The starting design was a helical minibinder of 80 residues, modelled against large ribosomal subunit protein bL17m from Leotiomyceta.

Target sequence: MSSIKHRHLGVKSSHRSALLRNLVTSLIETESIRTTWPRAKEAQRMAEKLITLGKRNNNAARQQAQAILFRPDEFLPKLFGPLRERYANRPGGYTRVLRTEPLDRDKKHRRDEREYNPGQSESAILELVDGPKDMRFALTARALVRQREREESEGAGNGMTEIMAANVRKVTRFREGGEEDLEREVRRLEREGRVRGAGRREEMEERDEEREEGRGYEDMNRNVVERTPQGYDLMRRRR

Starting binder: MTEDEKRIQEIVERAIYQLEYGNLDAAIDILLEAFDKGELTEEQYRELFDAAGDNPNARIRLEQLYSIQRELREAEEEAE

The binder's fourth helix lay across the target's strands around Ser32, Arg34, Leu98 and Glu127 and continued onto the helix bearing Met135, Arg136 and Leu139. Its second helix met that same target helix around Leu139 and Arg142. All structures here were computed, and every statement about binding was inferred from them without measurement.

## Round 1: Glu78Gln

The binder's Glu78, late in helix 4, only grazed the target's Ile163. Predicted binding was unchanged with Gln78, and the starting design remained the current lead. The pose shifted, but glutamine made the same faint contact, suggesting that this charge mattered little.

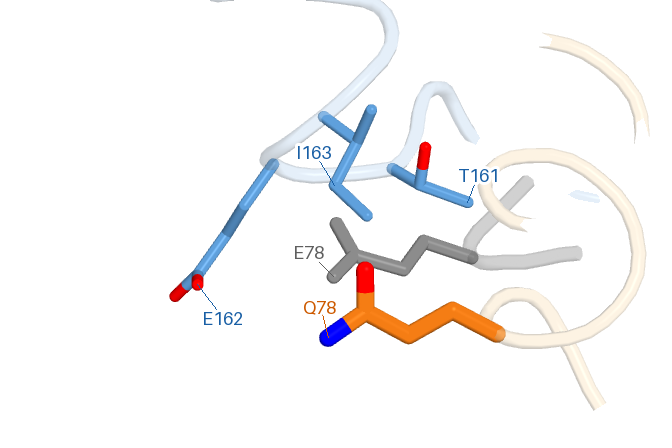
Glu78Gln near the target's Glu162 and Ile163, with the old side chain gray, the new one orange and target residues blue. Throughout, dashed lines are the polar contacts of just the one model drawn; some don't hold up in repeat predictions, and the text doesn't count them.

## Round 2: Gln64Lys

Gln64, in binder helix 4, hydrogen-bonded to the target's Ser32 and Glu127 and rested against Leu98 and Met135. Lysine was predicted to weaken binding and was dropped. No reliable pose emerged. An amide both donates and accepts hydrogen bonds, whereas lysine only donates, which may have mattered here.

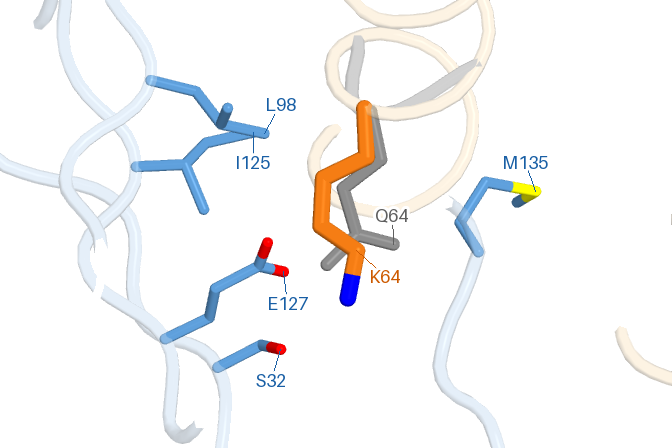
Gln64Lys overlaid on the earlier pose, with the target's Ser32, Leu98, Glu127 and Met135.

## Round 3: Glu63Lys

The neighboring Glu63 touched the target's Thr100 and formed a salt bridge with Arg34. Reversing its charge was a predicted loss, so glutamate stayed. The variant could not be placed confidently, but repulsion between lysine and Arg34 was a plausible cause.

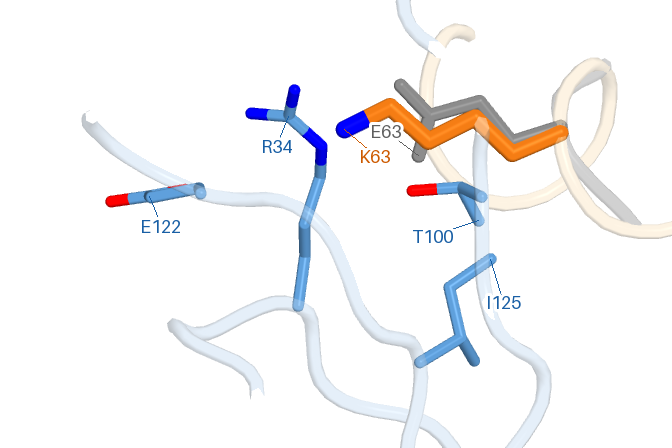
Glu63Lys overlaid on the earlier pose, with the target's Arg34 and Thr100.

## Round 4: Tyr66Ile and Glu71Asn

In binder helix 4, Tyr66 lay against the target's Leu103, and Glu71 paired with Arg136. Together the mutations were predicted to be strongly deleterious and were discarded. The pose was uncertain. Losing the ring, the salt bridge or both could have been responsible.

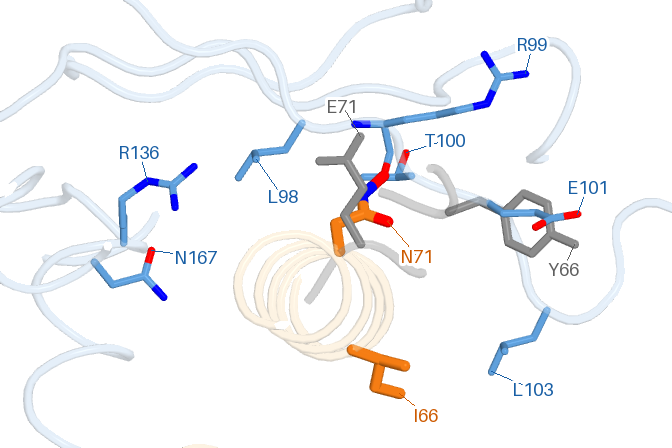
Tyr66Ile and Glu71Asn, with the target's Leu103 and Arg136.

## Round 5: Ile68Arg

The binder's Ile68 nestled among the target's Met135, Arg136 and Leu139. Arginine was expected to hurt badly, and the current lead stood. There was no dependable pose, probably because a long cation suited neither the greasy patch nor the adjacent Arg136.

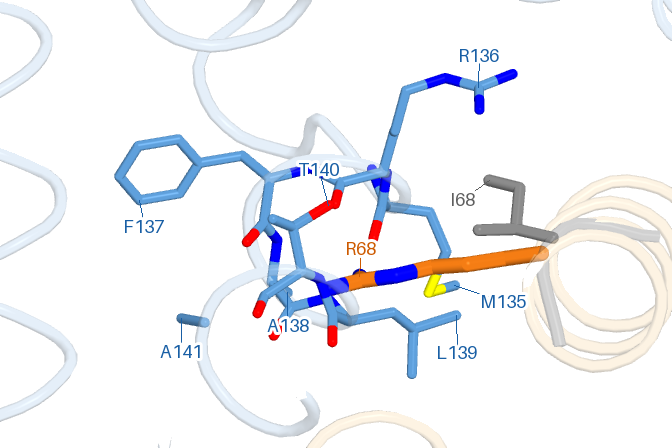
Ile68Arg overlaid on the earlier pose, with the target's Met135, Arg136 and Leu139.

## Round 6: Leu65Ile and Glu80Gln

Leu65, in binder helix 4, contacted the target's Met135 and Leu139, while the terminal Glu80 had no stable partner. The pair was predicted to be neutral and was not kept. In a shifted pose, Ile65 held Met135 but lost Leu139, and Gln80 stayed free. A different branched hydrophobe seemed tolerable at position 65.

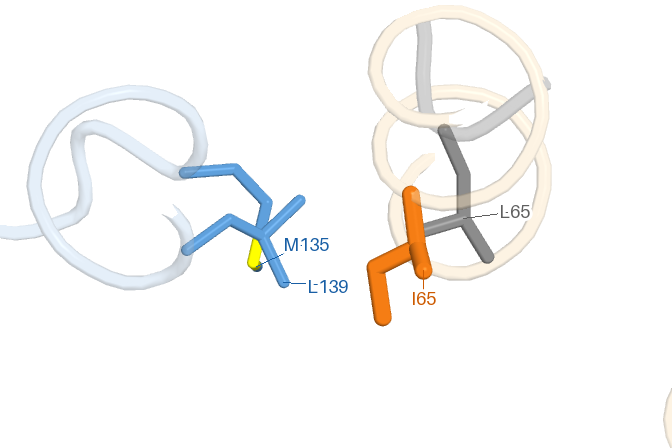
Leu65Ile beside the target's Met135 and Leu139.

## Round 7: Ile60Gln

The binder's Ile60 sat on the target's strands, touching Ser32, Ile33, Arg34 and Ile125. Predicted binding was reduced with glutamine, so isoleucine stayed. The pose moved, and Gln60 hydrogen-bonded to Ser32 and the Arg34 backbone while still touching both target isoleucines. Those bonds apparently did not repay the cost of taking an amide out of water.

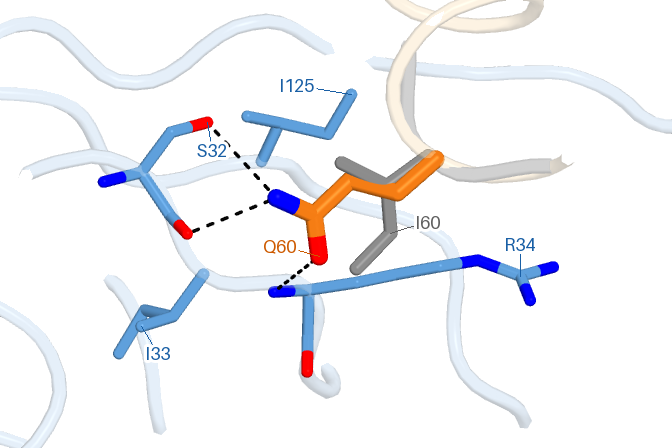
Ile60Gln, with the old binder overlaid on the new pose, beside the target's Ser32, Ile33, Arg34 and Ile125.

## Round 8: Asp36Tyr and Leu65Phe

Asp36, in binder helix 2, formed a salt bridge with the target's Arg142, and Leu65 touched Met135 and Leu139. The combination gave a large predicted loss and was set aside. No trustworthy pose remained. Tyrosine could not supply the salt bridge, but this round alone could not separate that from the added bulk at position 65.

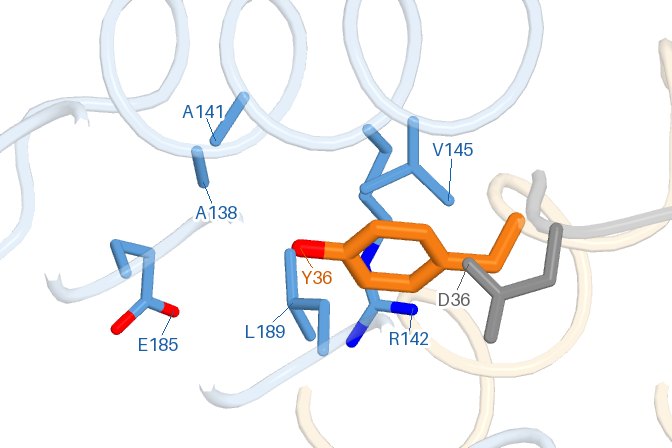
Asp36Tyr overlaid on the earlier pose, with the target's Ala138, Arg142 and Val145.

## Round 9: Leu32Asp

Leu32, also in binder helix 2, covered the target's Ala138, Leu139 and Arg142. Aspartate was predicted to weaken binding greatly and went no further. The model gave no firm placement. Even with Arg142 nearby, a short carboxylate was probably a poor cover for nonpolar surface.

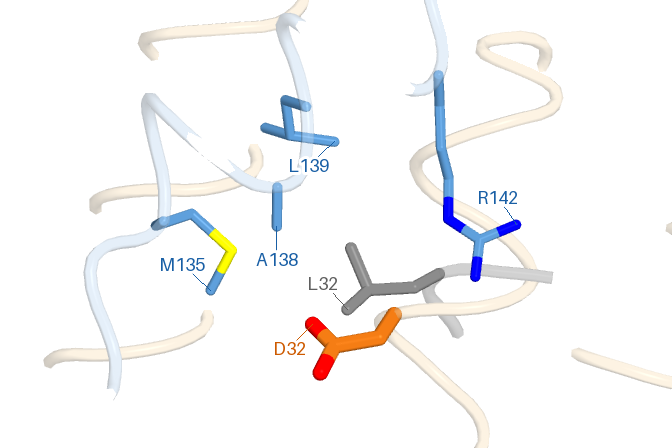
Leu32Asp overlaid on the earlier pose, with the target's Ala138, Leu139 and Arg142.

## Round 10: Asp29Glu and Leu65Phe

Asp29, in binder helix 2, made no lasting target contact, while Leu65 lay on Met135 and Leu139. Predicted binding was greatly improved, and this variant became the current lead.

Glu29 stayed free, and Phe65 kept both of leucine's partners. The binder's Phe35 gained packing against the target's Ala143 and Arg146, and Asp36 against Arg142, although Gln64 lost its bond to Ser32. The larger ring may have seated both helices better, but neither mutation was tested alone. Since phenylalanine was accommodated here, Asp36Tyr became the likelier culprit in round 8.

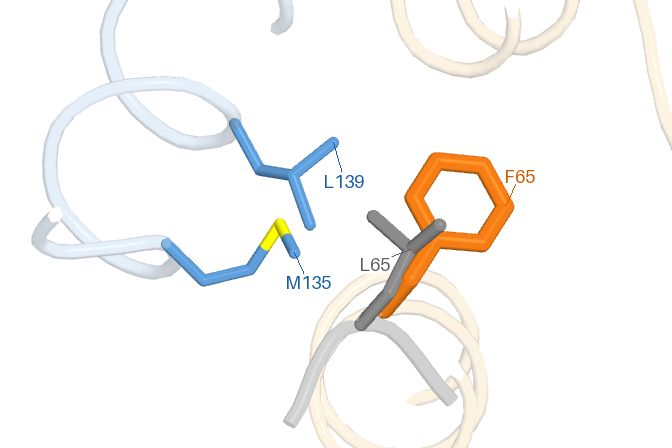
Leu65Phe beside the target's Met135 and Leu139.

## Round 11: Tyr66Arg

The binder's Tyr66 rested on Leu103 in a target loop. Arginine was predicted to strengthen binding and joined the current lead. Arg66 hydrogen-bonded to the backbone of the target's Glu101 and Pro102, and Gln64 regained its bond to Ser32. Loops often expose carbonyl oxygens, which likely suited arginine's reach and multiple donors.

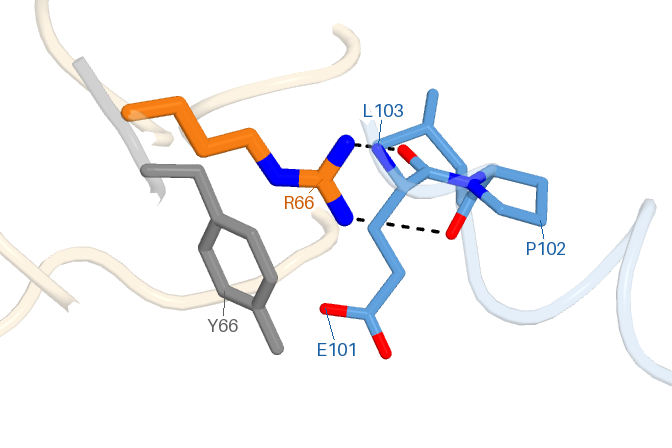
Tyr66Arg beside the target's Glu101, Pro102 and Leu103.

## Round 12: Gln64His and Gln69Glu

The binder's Gln64 bonded to the target's Ser32 and Glu127 and touched Met135, while Gln69 just brushed Leu139. Predicted binding was sharply reduced, and both glutamines stayed. His64 kept Glu127 but not Ser32, Glu69 had no steady partner, and the shifted pose cost Arg66 its backbone bonds. As in round 2, glutamine seemed hard to replace at position 64, though Glu69 may have contributed.

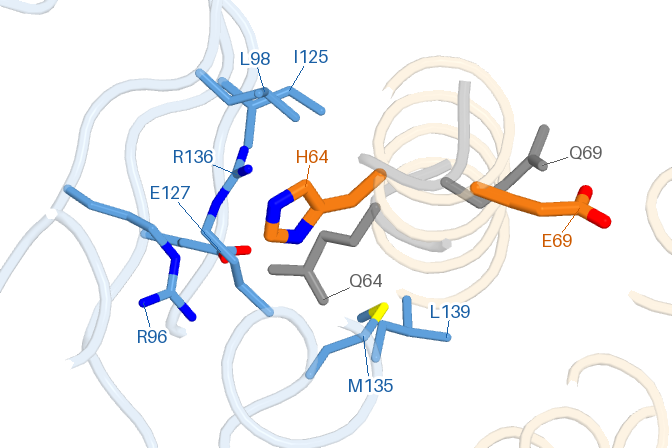
Gln64His and Gln69Glu, with the target's Glu127, Met135 and Leu139.

## Round 13: Asn23Gln and Leu32Ile

Asn23, in a binder loop, had no regular target contact, and Leu32 touched Ala138, Leu139 and Arg142. The pair was predicted to be deleterious and was rejected. Gln23 remained free, while Ile32 traded Ala138 for Met135. The shifted binder gained salt bridges elsewhere but lost Phe35's packing against the target's Arg146. Leucine's shape may have fitted better, although the two mutations were not separated.

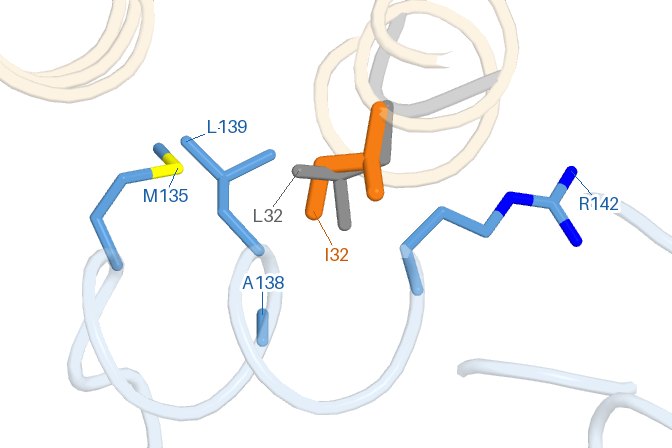
Leu32Ile, with the old binder overlaid on the new pose, beside the target's Met135, Ala138, Leu139 and Arg142.

## Round 14: Glu29Met

The binder's Glu29 had no consistent partner on the target. Methionine left predicted binding unchanged and was not adopted. The pose shifted, and Met29 merely skimmed the target's Tyr232. This tolerance supported, without proving, the idea that Phe65 drove the predicted gain in round 10.

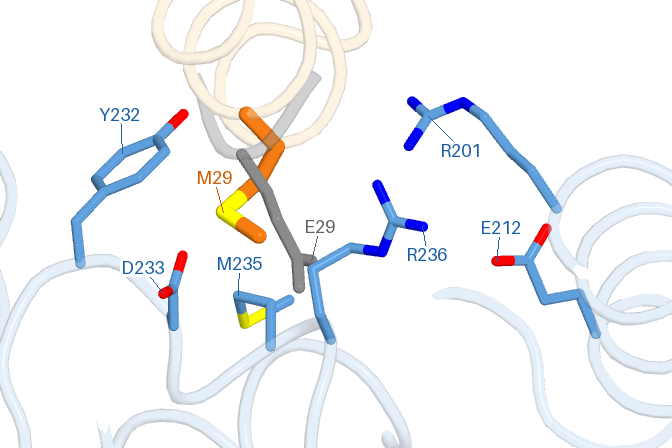
Glu29Met near the target's Tyr232 and Met235.

## Round 15: Ser67Val

Ser67, in binder helix 4, lightly touched the target's Leu98 and Arg99. Valine was expected to help and entered the current lead. With a shift in pose, Val67 settled against the target's Thr100. Its two methyl groups probably covered strand surface that the smaller, polar serine had left open.

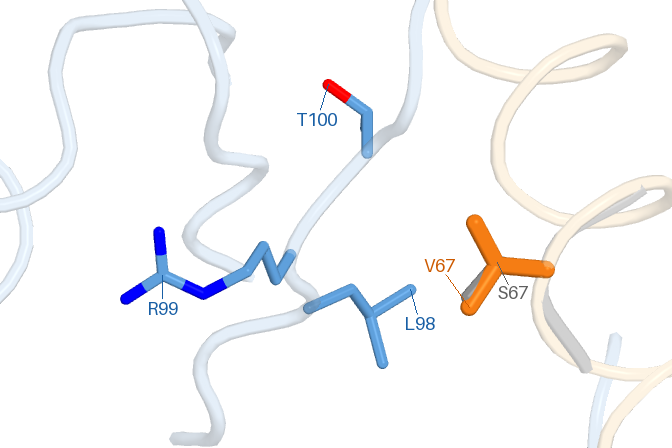
Ser67Val beside the target's Leu98, Arg99 and Thr100.

## Round 16: Tyr45Met

Tyr45, in binder helix 3, leaned on the target's Leu103. Methionine brought a predicted loss, so tyrosine was retained. The pose changed, and Met45 scarcely reached Leu103. A broad, rigid ring likely covered that leucine better than a flexible chain.

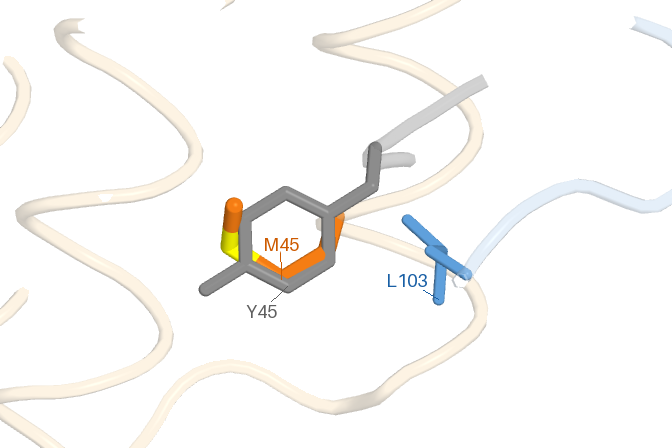
Tyr45Met beside the target's Leu103.

## Round 17: Arg61Leu

Arg61, in binder helix 4, hydrogen-bonded to the backbone of the target's Lys133. Leucine was predicted to weaken binding severely, leaving the current lead in place. Leu61 only glanced off Met135, and in the altered pose the binder's Glu42 lost its bond to the Asp104 backbone. Leucine's side chain cannot donate a hydrogen bond, so an anchor was probably lost.

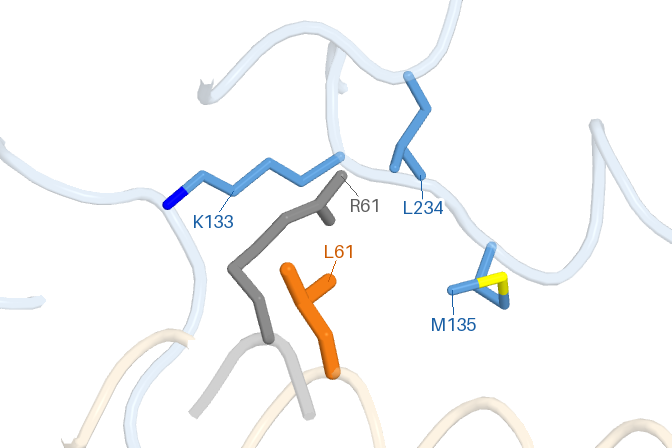
Arg61Leu near the target's Lys133 and Met135.

## Round 18: Phe35Leu

Phe35, in binder helix 2, spanned the target's Leu139, Arg142, Ala143 and Arg146. Leucine was expected to hurt and was not carried forward. Leu35 made only weak contact with Leu139 and Arg146, and the pose shifted. The smaller side chain seemed unable to fill this broad site.

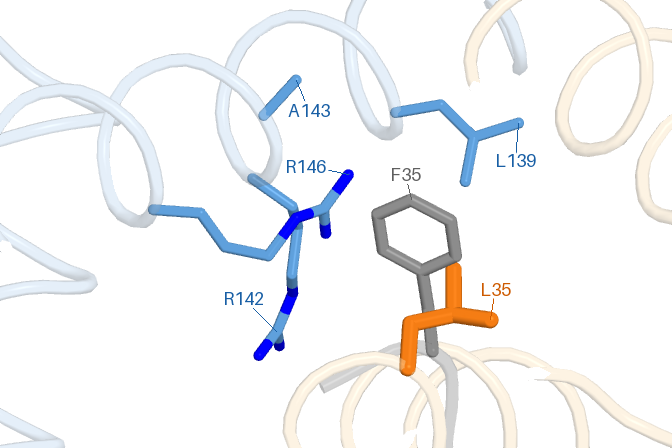
Phe35Leu beside the target's Leu139, Arg142, Ala143 and Arg146.

## The final design

The best design came from round 15 and carried Asp29Glu, Leu65Phe, Tyr66Arg and Ser67Val. Its interface was confidently modelled, and its predicted binding was greatly improved over the start.

Final binder: MTEDEKRIQEIVERAIYQLEYGNLDAAIEILLEAFDKGELTEEQYRELFDAAGDNPNARIRLEQFRVIQRELREAEEEAE

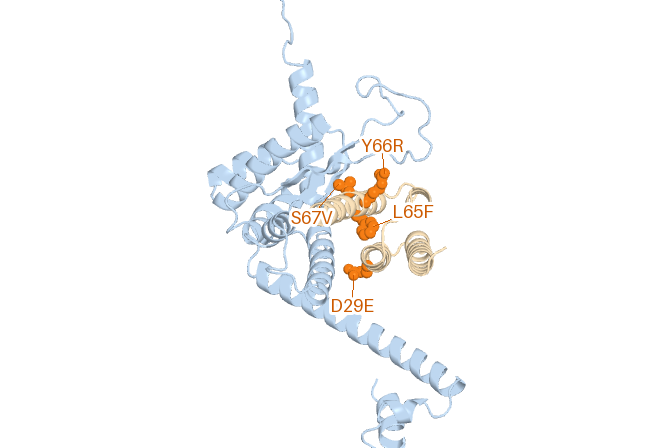
The final complex, with the target pale blue, the binder pale orange and the mutated side chains as orange spheres.

The predictions favored hydrophobic cover on the target helix around Met135 and Leu139, supplied by the binder's Leu32, Phe35, Ile68 and probably a ring at position 65. They also favored branched nonpolar residues, Ile60 and Val67, on the target's strands, and the aromatic Tyr45 against Leu103.

The preferred polar groups had specific partners. The binder's Gln64 bridged the target's Ser32 and Glu127, while Arg61 and Arg66 reached loop backbone at Lys133 and at Glu101 and Pro102. Acids at binder positions 36 and 71 matched the target's Arg142 and Arg136, though neither was tested alone. Binder positions 29 and 78 appeared permissive.

The predictions argued against charge at binder positions 32 and 68, a polar residue at 60, lysine at 63 or 64, loss of the donor at 61, and giving up the rings at 35 and 45.